Scientist: The target is the bacterial heteromeric transposase endonuclease subunit TnsA: MPVRRIPKSYRNVTGIYASSKSIDSAMFESTLERDFITLLEFDSHVLEFEVQPVKIEWTDQNGKRHRYFPDVIFKRKTEYGVETVLVEVKYRSDLKKDWDELKPKLKAGLHYAKQQDWKFKIMSEIEIRTVLQKNAKFLQPFIRRGADREGDMDLLDNKLRELKNSTPAQLLSELVQSDWDKAALLPTLWYLIGTRQIICDLENSPLNMNTPIHWKA

The starting nanobody, numbered sequentially along its chain, is: QVQLVETGGGLVQPGGSLRLSCTASGYTAGGGLMNWVRQAPGKGLEWLSGIRSITLITYYVDSVKGRFTISRDNAKNTLYLQMNSLQPDDTAVYFCARSVYYADEGPFDYWGQGTQVTVSS

Colleague: The structures and binding changes here all come from computation, not measurement.

Scientist: Is the G31W/R52Y variant a stronger binder than the starting design?

Colleague: No, it's predicted to be weaker, so the start stands. Binder G31 in CDR1 grazes the target strand at E48 to E50, while R52 in CDR2 rests against target E50 and hydrogen-bonds to the Q52 backbone. Bulky rings may not fit there, but the variant can't be placed reliably.

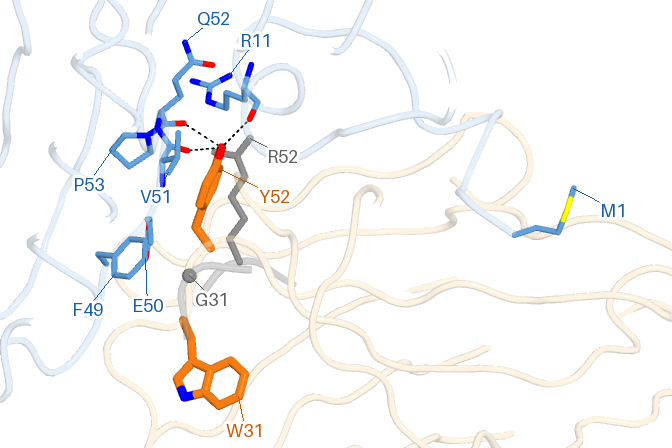
G31W/R52Y near target F49 to P53, with old side chains gray, new ones orange and target residues blue. Only one of the repeated predictions is pictured each time, with dashes for its possible hydrogen bonds; the text follows the consensus of the predictions, so the two can differ.

Scientist: Would S53A/S99V make the binder better?

Colleague: Probably, yes; on the prediction it becomes the best design so far. In CDR2, A53 loses serine's hydrogen bond to target E48, and V99 in CDR3 only brushes target I6. The binder shifts, pairing its A29 backbone with target F49 and bringing V37 onto target P7. That repositioning may explain the gain, though neither replacement can be credited alone.

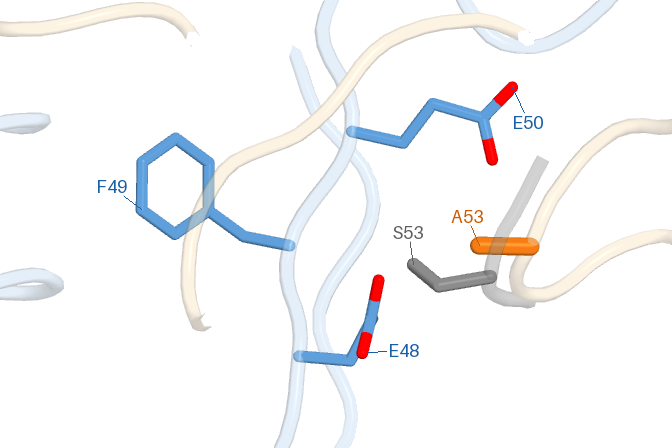
S53A beside target E48, F49 and E50.

Scientist: Does G30L/Y59F/Y102T bind less well than that design?

Colleague: Yes, less well in the model. Binder Y59 and Y102 lie against target T14 and R144 respectively, whereas all three new residues make only glancing contact. The binder also moves, losing its CDR1 backbone bonds to target F49.

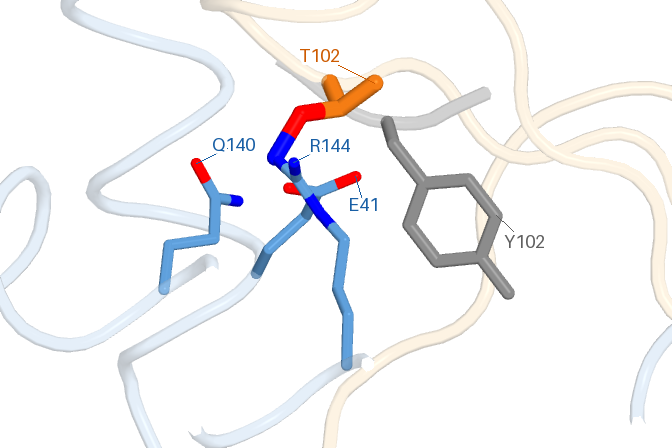
Y102T with target E41, Q140 and R144.

Scientist: Is A29I/G32S worse at binding than the best design so far?

Colleague: Yes, it's predicted to be far worse, with no dependable pose. Binder A29 sits against target F49, bonded backbone to backbone, while G32 has no stable contact. A branched isoleucine may crowd that close pairing.

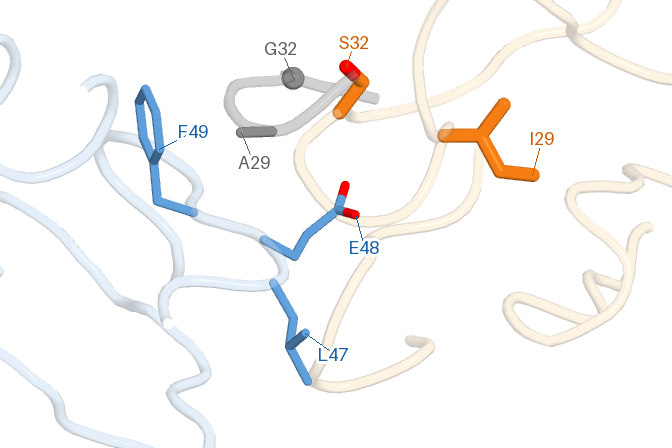
A29I/G32S overlaid on the earlier design's pose, near target L47, E48 and F49.

Scientist: What's the likely effect of R52Y/I54E/D109Y?

Colleague: A large loss in predicted binding, and the placement becomes uncertain. The replacements remove binder R52's salt bridge to target E50 and D109's to target R5. They also put a negative charge where I54 nestles against target F49, I73 and F74, close to acidic E48. Any of these could hurt.

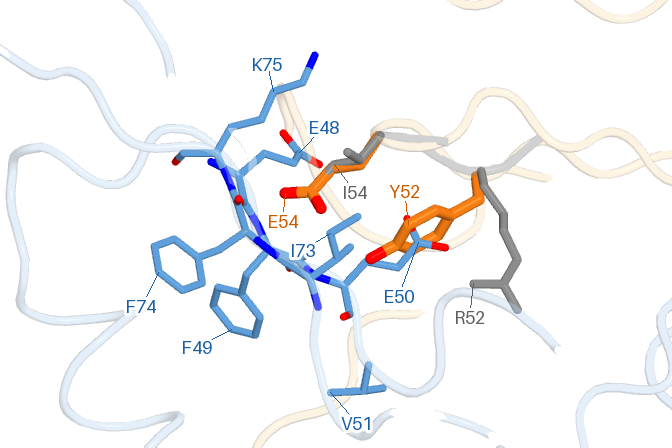
R52Y/I54E overlaid on the earlier design's pose, with target E48 to V51 and I73 to K75.

Scientist: So if I introduce G31V/I54E, does binding go down?

Colleague: Yes, it's expected to drop steeply, again without a trustworthy pose. Binder G31 pairs its backbone with target F49, perhaps in a shape valine adopts poorly. I54E recurs, suggesting that its partly hydrophobic site dislikes an acid, though it isn't isolated here.

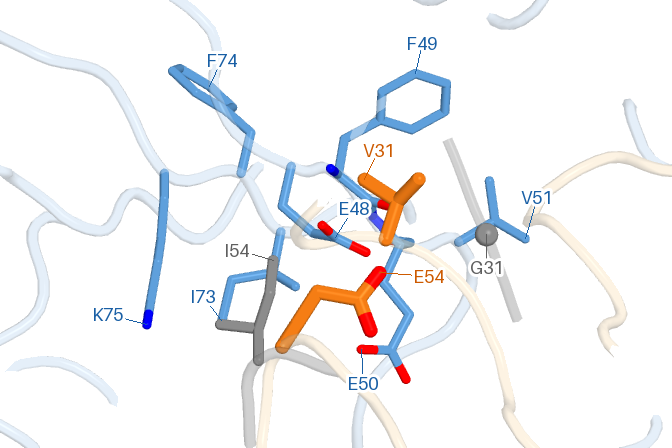
G31V/I54E overlaid on the earlier design's pose, near target F49, I73 and F74.

Scientist: Is G32S/Y102R/D104G a stronger binder than the best design so far?

Colleague: Yes, stronger by prediction, and all three carry forward. In CDR3, D104 only skims the target, but the G104 backbone hydrogen-bonds to target E29, as binder Y101 now does. Glycine's flexibility may let the loop settle. S32 makes light contact, and CDR1's backbone bonds move from target F49 to E48. R102 lies against target R144 despite their like charges, which doesn't readily explain a gain.

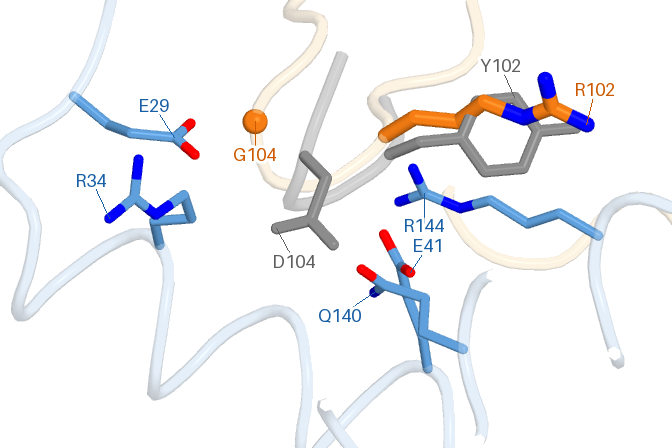
Y102R/D104G among target E29, R34, E41, Q140 and R144.

Scientist: Would G30S/I57Y/Y101H improve on that?

Colleague: Probably not; computed binding looks far worse. Binder Y101 spans target Y17, E29, I37 and V51, but the smaller histidine keeps only V51. The pose changes, and binder L33 leaves target Y10 and I16. New contacts from S30 to target F49, and from Y57 to target V54 and K55, apparently don't compensate.

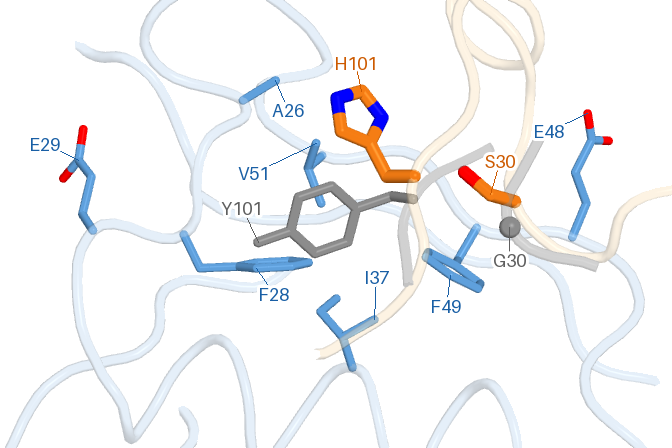
G30S/Y101H with target E29, I37, E48, F49 and V51.

Scientist: Does A53S/F108K bind less well than the best design so far?

Colleague: No, it's predicted to bind better, and both replacements stay. The restored serine keeps the backbone bond to target E50 and adds a side-chain hydrogen bond to it; a small hydroxyl plausibly suits this acidic strand. Binder position 108 in CDR3 has no lasting contact before or after, but could contribute indirectly.

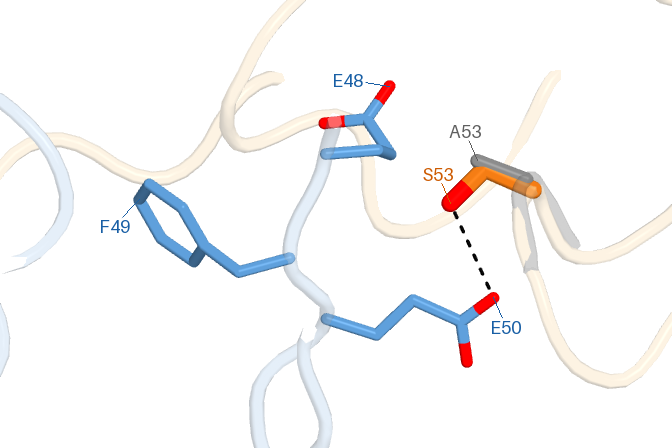
A53S beside target E48, F49 and E50.

Scientist: Is L33R/D109T worse at binding than that design?

Colleague: Yes, worse in the prediction. L33 in CDR1 makes hydrophobic contact with target Y10 and I16, whereas arginine hydrogen-bonds to target S20 instead. T109 gives up aspartate's bond to the target I6 backbone. The binder shifts too, lifting framework L45 and W47 off target P7.

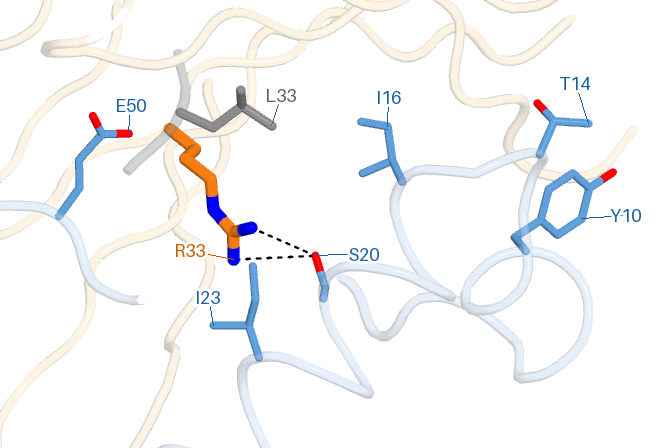
L33R with target Y10, T14, I16 and S20.

Scientist: What should I expect from E105W/D109Y?

Colleague: Likely a large loss in modelled binding. In CDR3, W105 rests on target P141 and R144 but can't form glutamate's salt bridge to R144, and Y109 loses hold of target I6. Again the framework moves off target P7. Both acids may supply anchors that aromatic bulk doesn't replace.

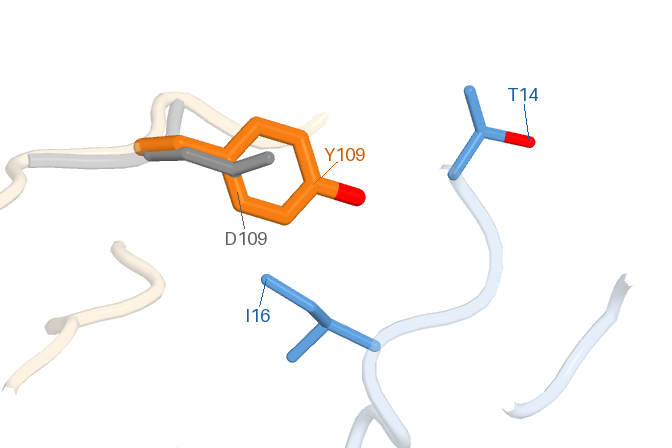
D109Y near target T14 and I16, with the old binder overlaid on the new pose.

Scientist: If I introduce I54D/Y101E, does binding go down?

Colleague: Yes, predicted binding falls sharply, and no reliable pose emerges. Binder I54 covers target E48 to E50 and I73 to K75, while Y101 covers target Y17, I37 and V51. Acids offer less nonpolar surface and are costly to bury, which may hurt at both sites.

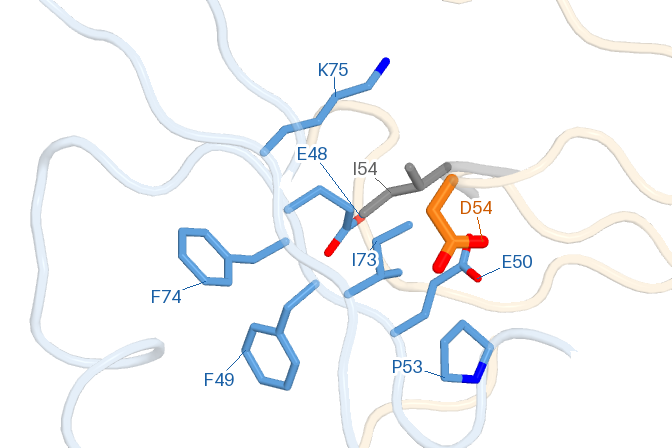
I54D overlaid on the earlier design's pose, with target E48 to E50 and I73 to K75.

Scientist: Is T28K/L33W/A103L stronger than the best design so far?

Colleague: No, it's computed to be much weaker. Local contacts explain little: W33 still meets target Y10 and I16, L103 keeps its backbone bonds to target E41 and R144, and K28 loses only a faint touch. However, binder A29 to G31 lose their grip on target E48 and F49, so the added bulk may displace CDR1.

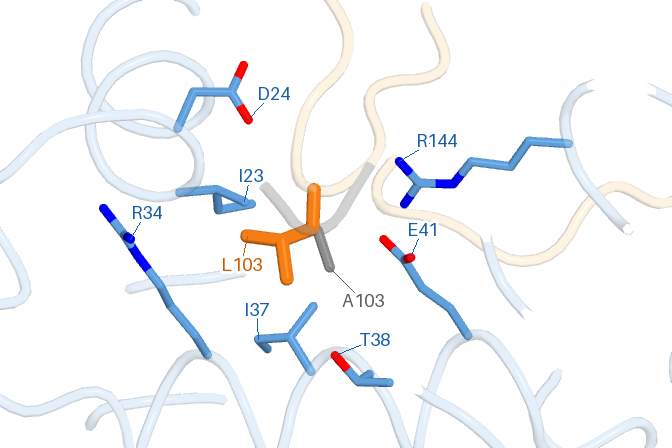
A103L among target R34, I37, T38, E41 and R144.

Scientist: Would G31A/I57V/Y101R make the binder better?

Colleague: Probably not; the prediction looks worse. R101 forms a salt bridge with target D24 but abandons tyrosine's patch on target Y17, I37 and V51. A31 leans on target F49 in place of glycine's backbone bond to E48, and V57 loses a marginal contact. The new charge pair seems a poor trade.

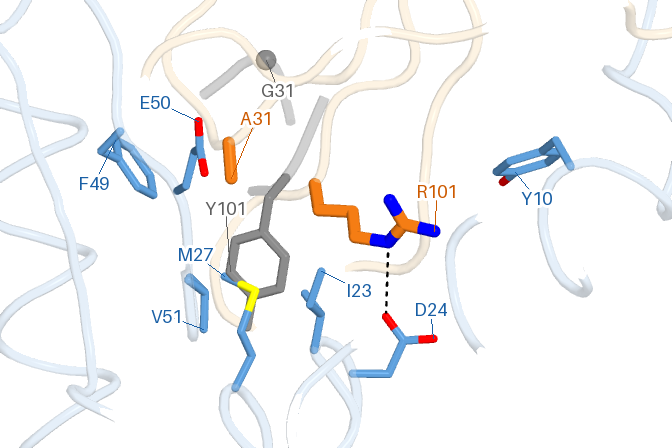
G31A/Y101R with target D24, F49, E50 and V51.

Scientist: Does Y27F/S53R/E105R bind less well than the best design so far?

Colleague: Yes, far less well in the model. R53 gains a salt bridge to target E48, but binder G30 and G31 lose their bonds to that residue. E105R turns an attraction to target R144 into a probable repulsion. Binder position 27 has no consistent contact either way.

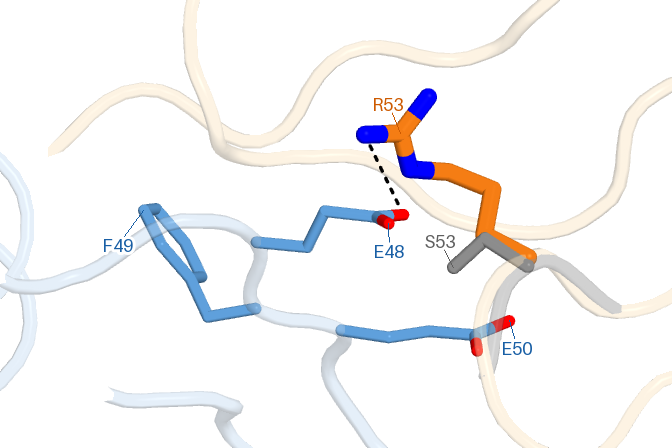
S53R beside target E48, F49 and E50.

Scientist: Is S32K/R102L worse at binding?

Colleague: Yes, it's predicted to be much worse. The long K32 reaches target I23, and CDR1 loses its backbone bonds to target E48, perhaps to make room. L102 removes the like-charge pairing with target R144 but now hardly reaches it, so snug contact may matter more than charge there.

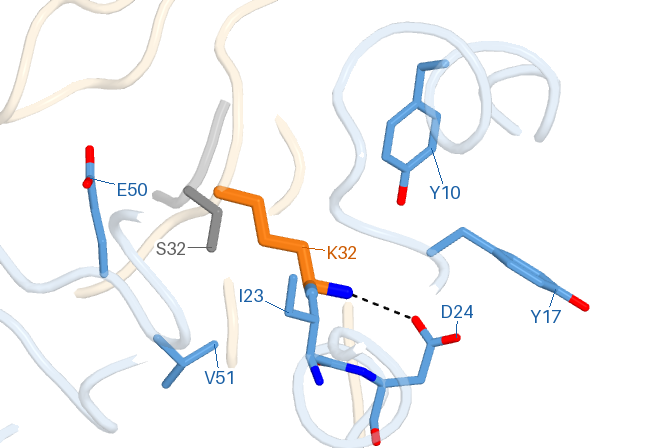
S32K with target Y17, I23, D24, E50 and V51.

Scientist: Which design is best after all these steps?

Colleague: The one carrying G32S/S99V/Y102R/D104G/F108K, with position 53 back to serine. It's predicted to bind far better than the start, with moderate confidence in its interface. Its sequence is: QVQLVETGGGLVQPGGSLRLSCTASGYTAGGSLMNWVRQAPGKGLEWLSGIRSITLITYYVDSVKGRFTISRDNAKNTLYLQMNSLQPDDTAVYFCARVVYRAGEGPKDYWGQGTQVTVSS

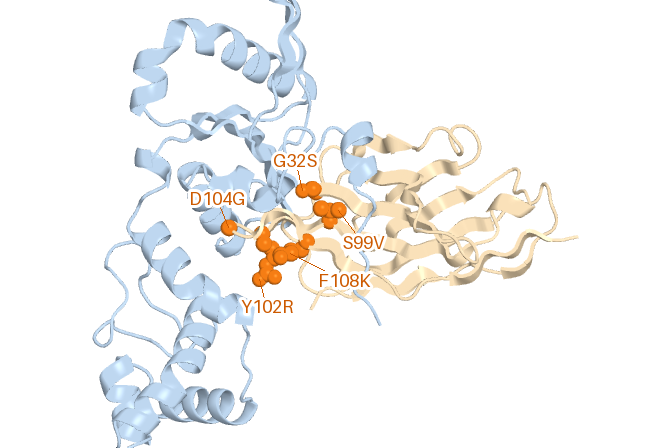
The whole final complex, with the target pale blue, the binder pale orange and side chains that differ from the start as orange spheres.

Scientist: So what does this target want from a binder?

Colleague: The predictions favor a close fit along the target's E48 to E50 strand. That means small binder residues at 29 to 32, R52 for a salt bridge to target E50, a serine hydroxyl at 53, and hydrophobic I54 reaching target I73 and F74.

They also favor binder L33 on target Y10 and I16, and aromatic Y101 across target Y17, I37 and V51. Framework L45, W47 and W111 hold the target's N-terminal stretch. In CDR3, they favor a large residue at 102 and acidic E105 against target R144, small residues at 103 and 104, and D109 bonded to the target I6 backbone.

They disfavor acids at binder position 54, bulk in CDR1, smaller or charged residues at 101, and losing the acids at 105 and 109. Every step combines replacements, so each of these preferences is an inference.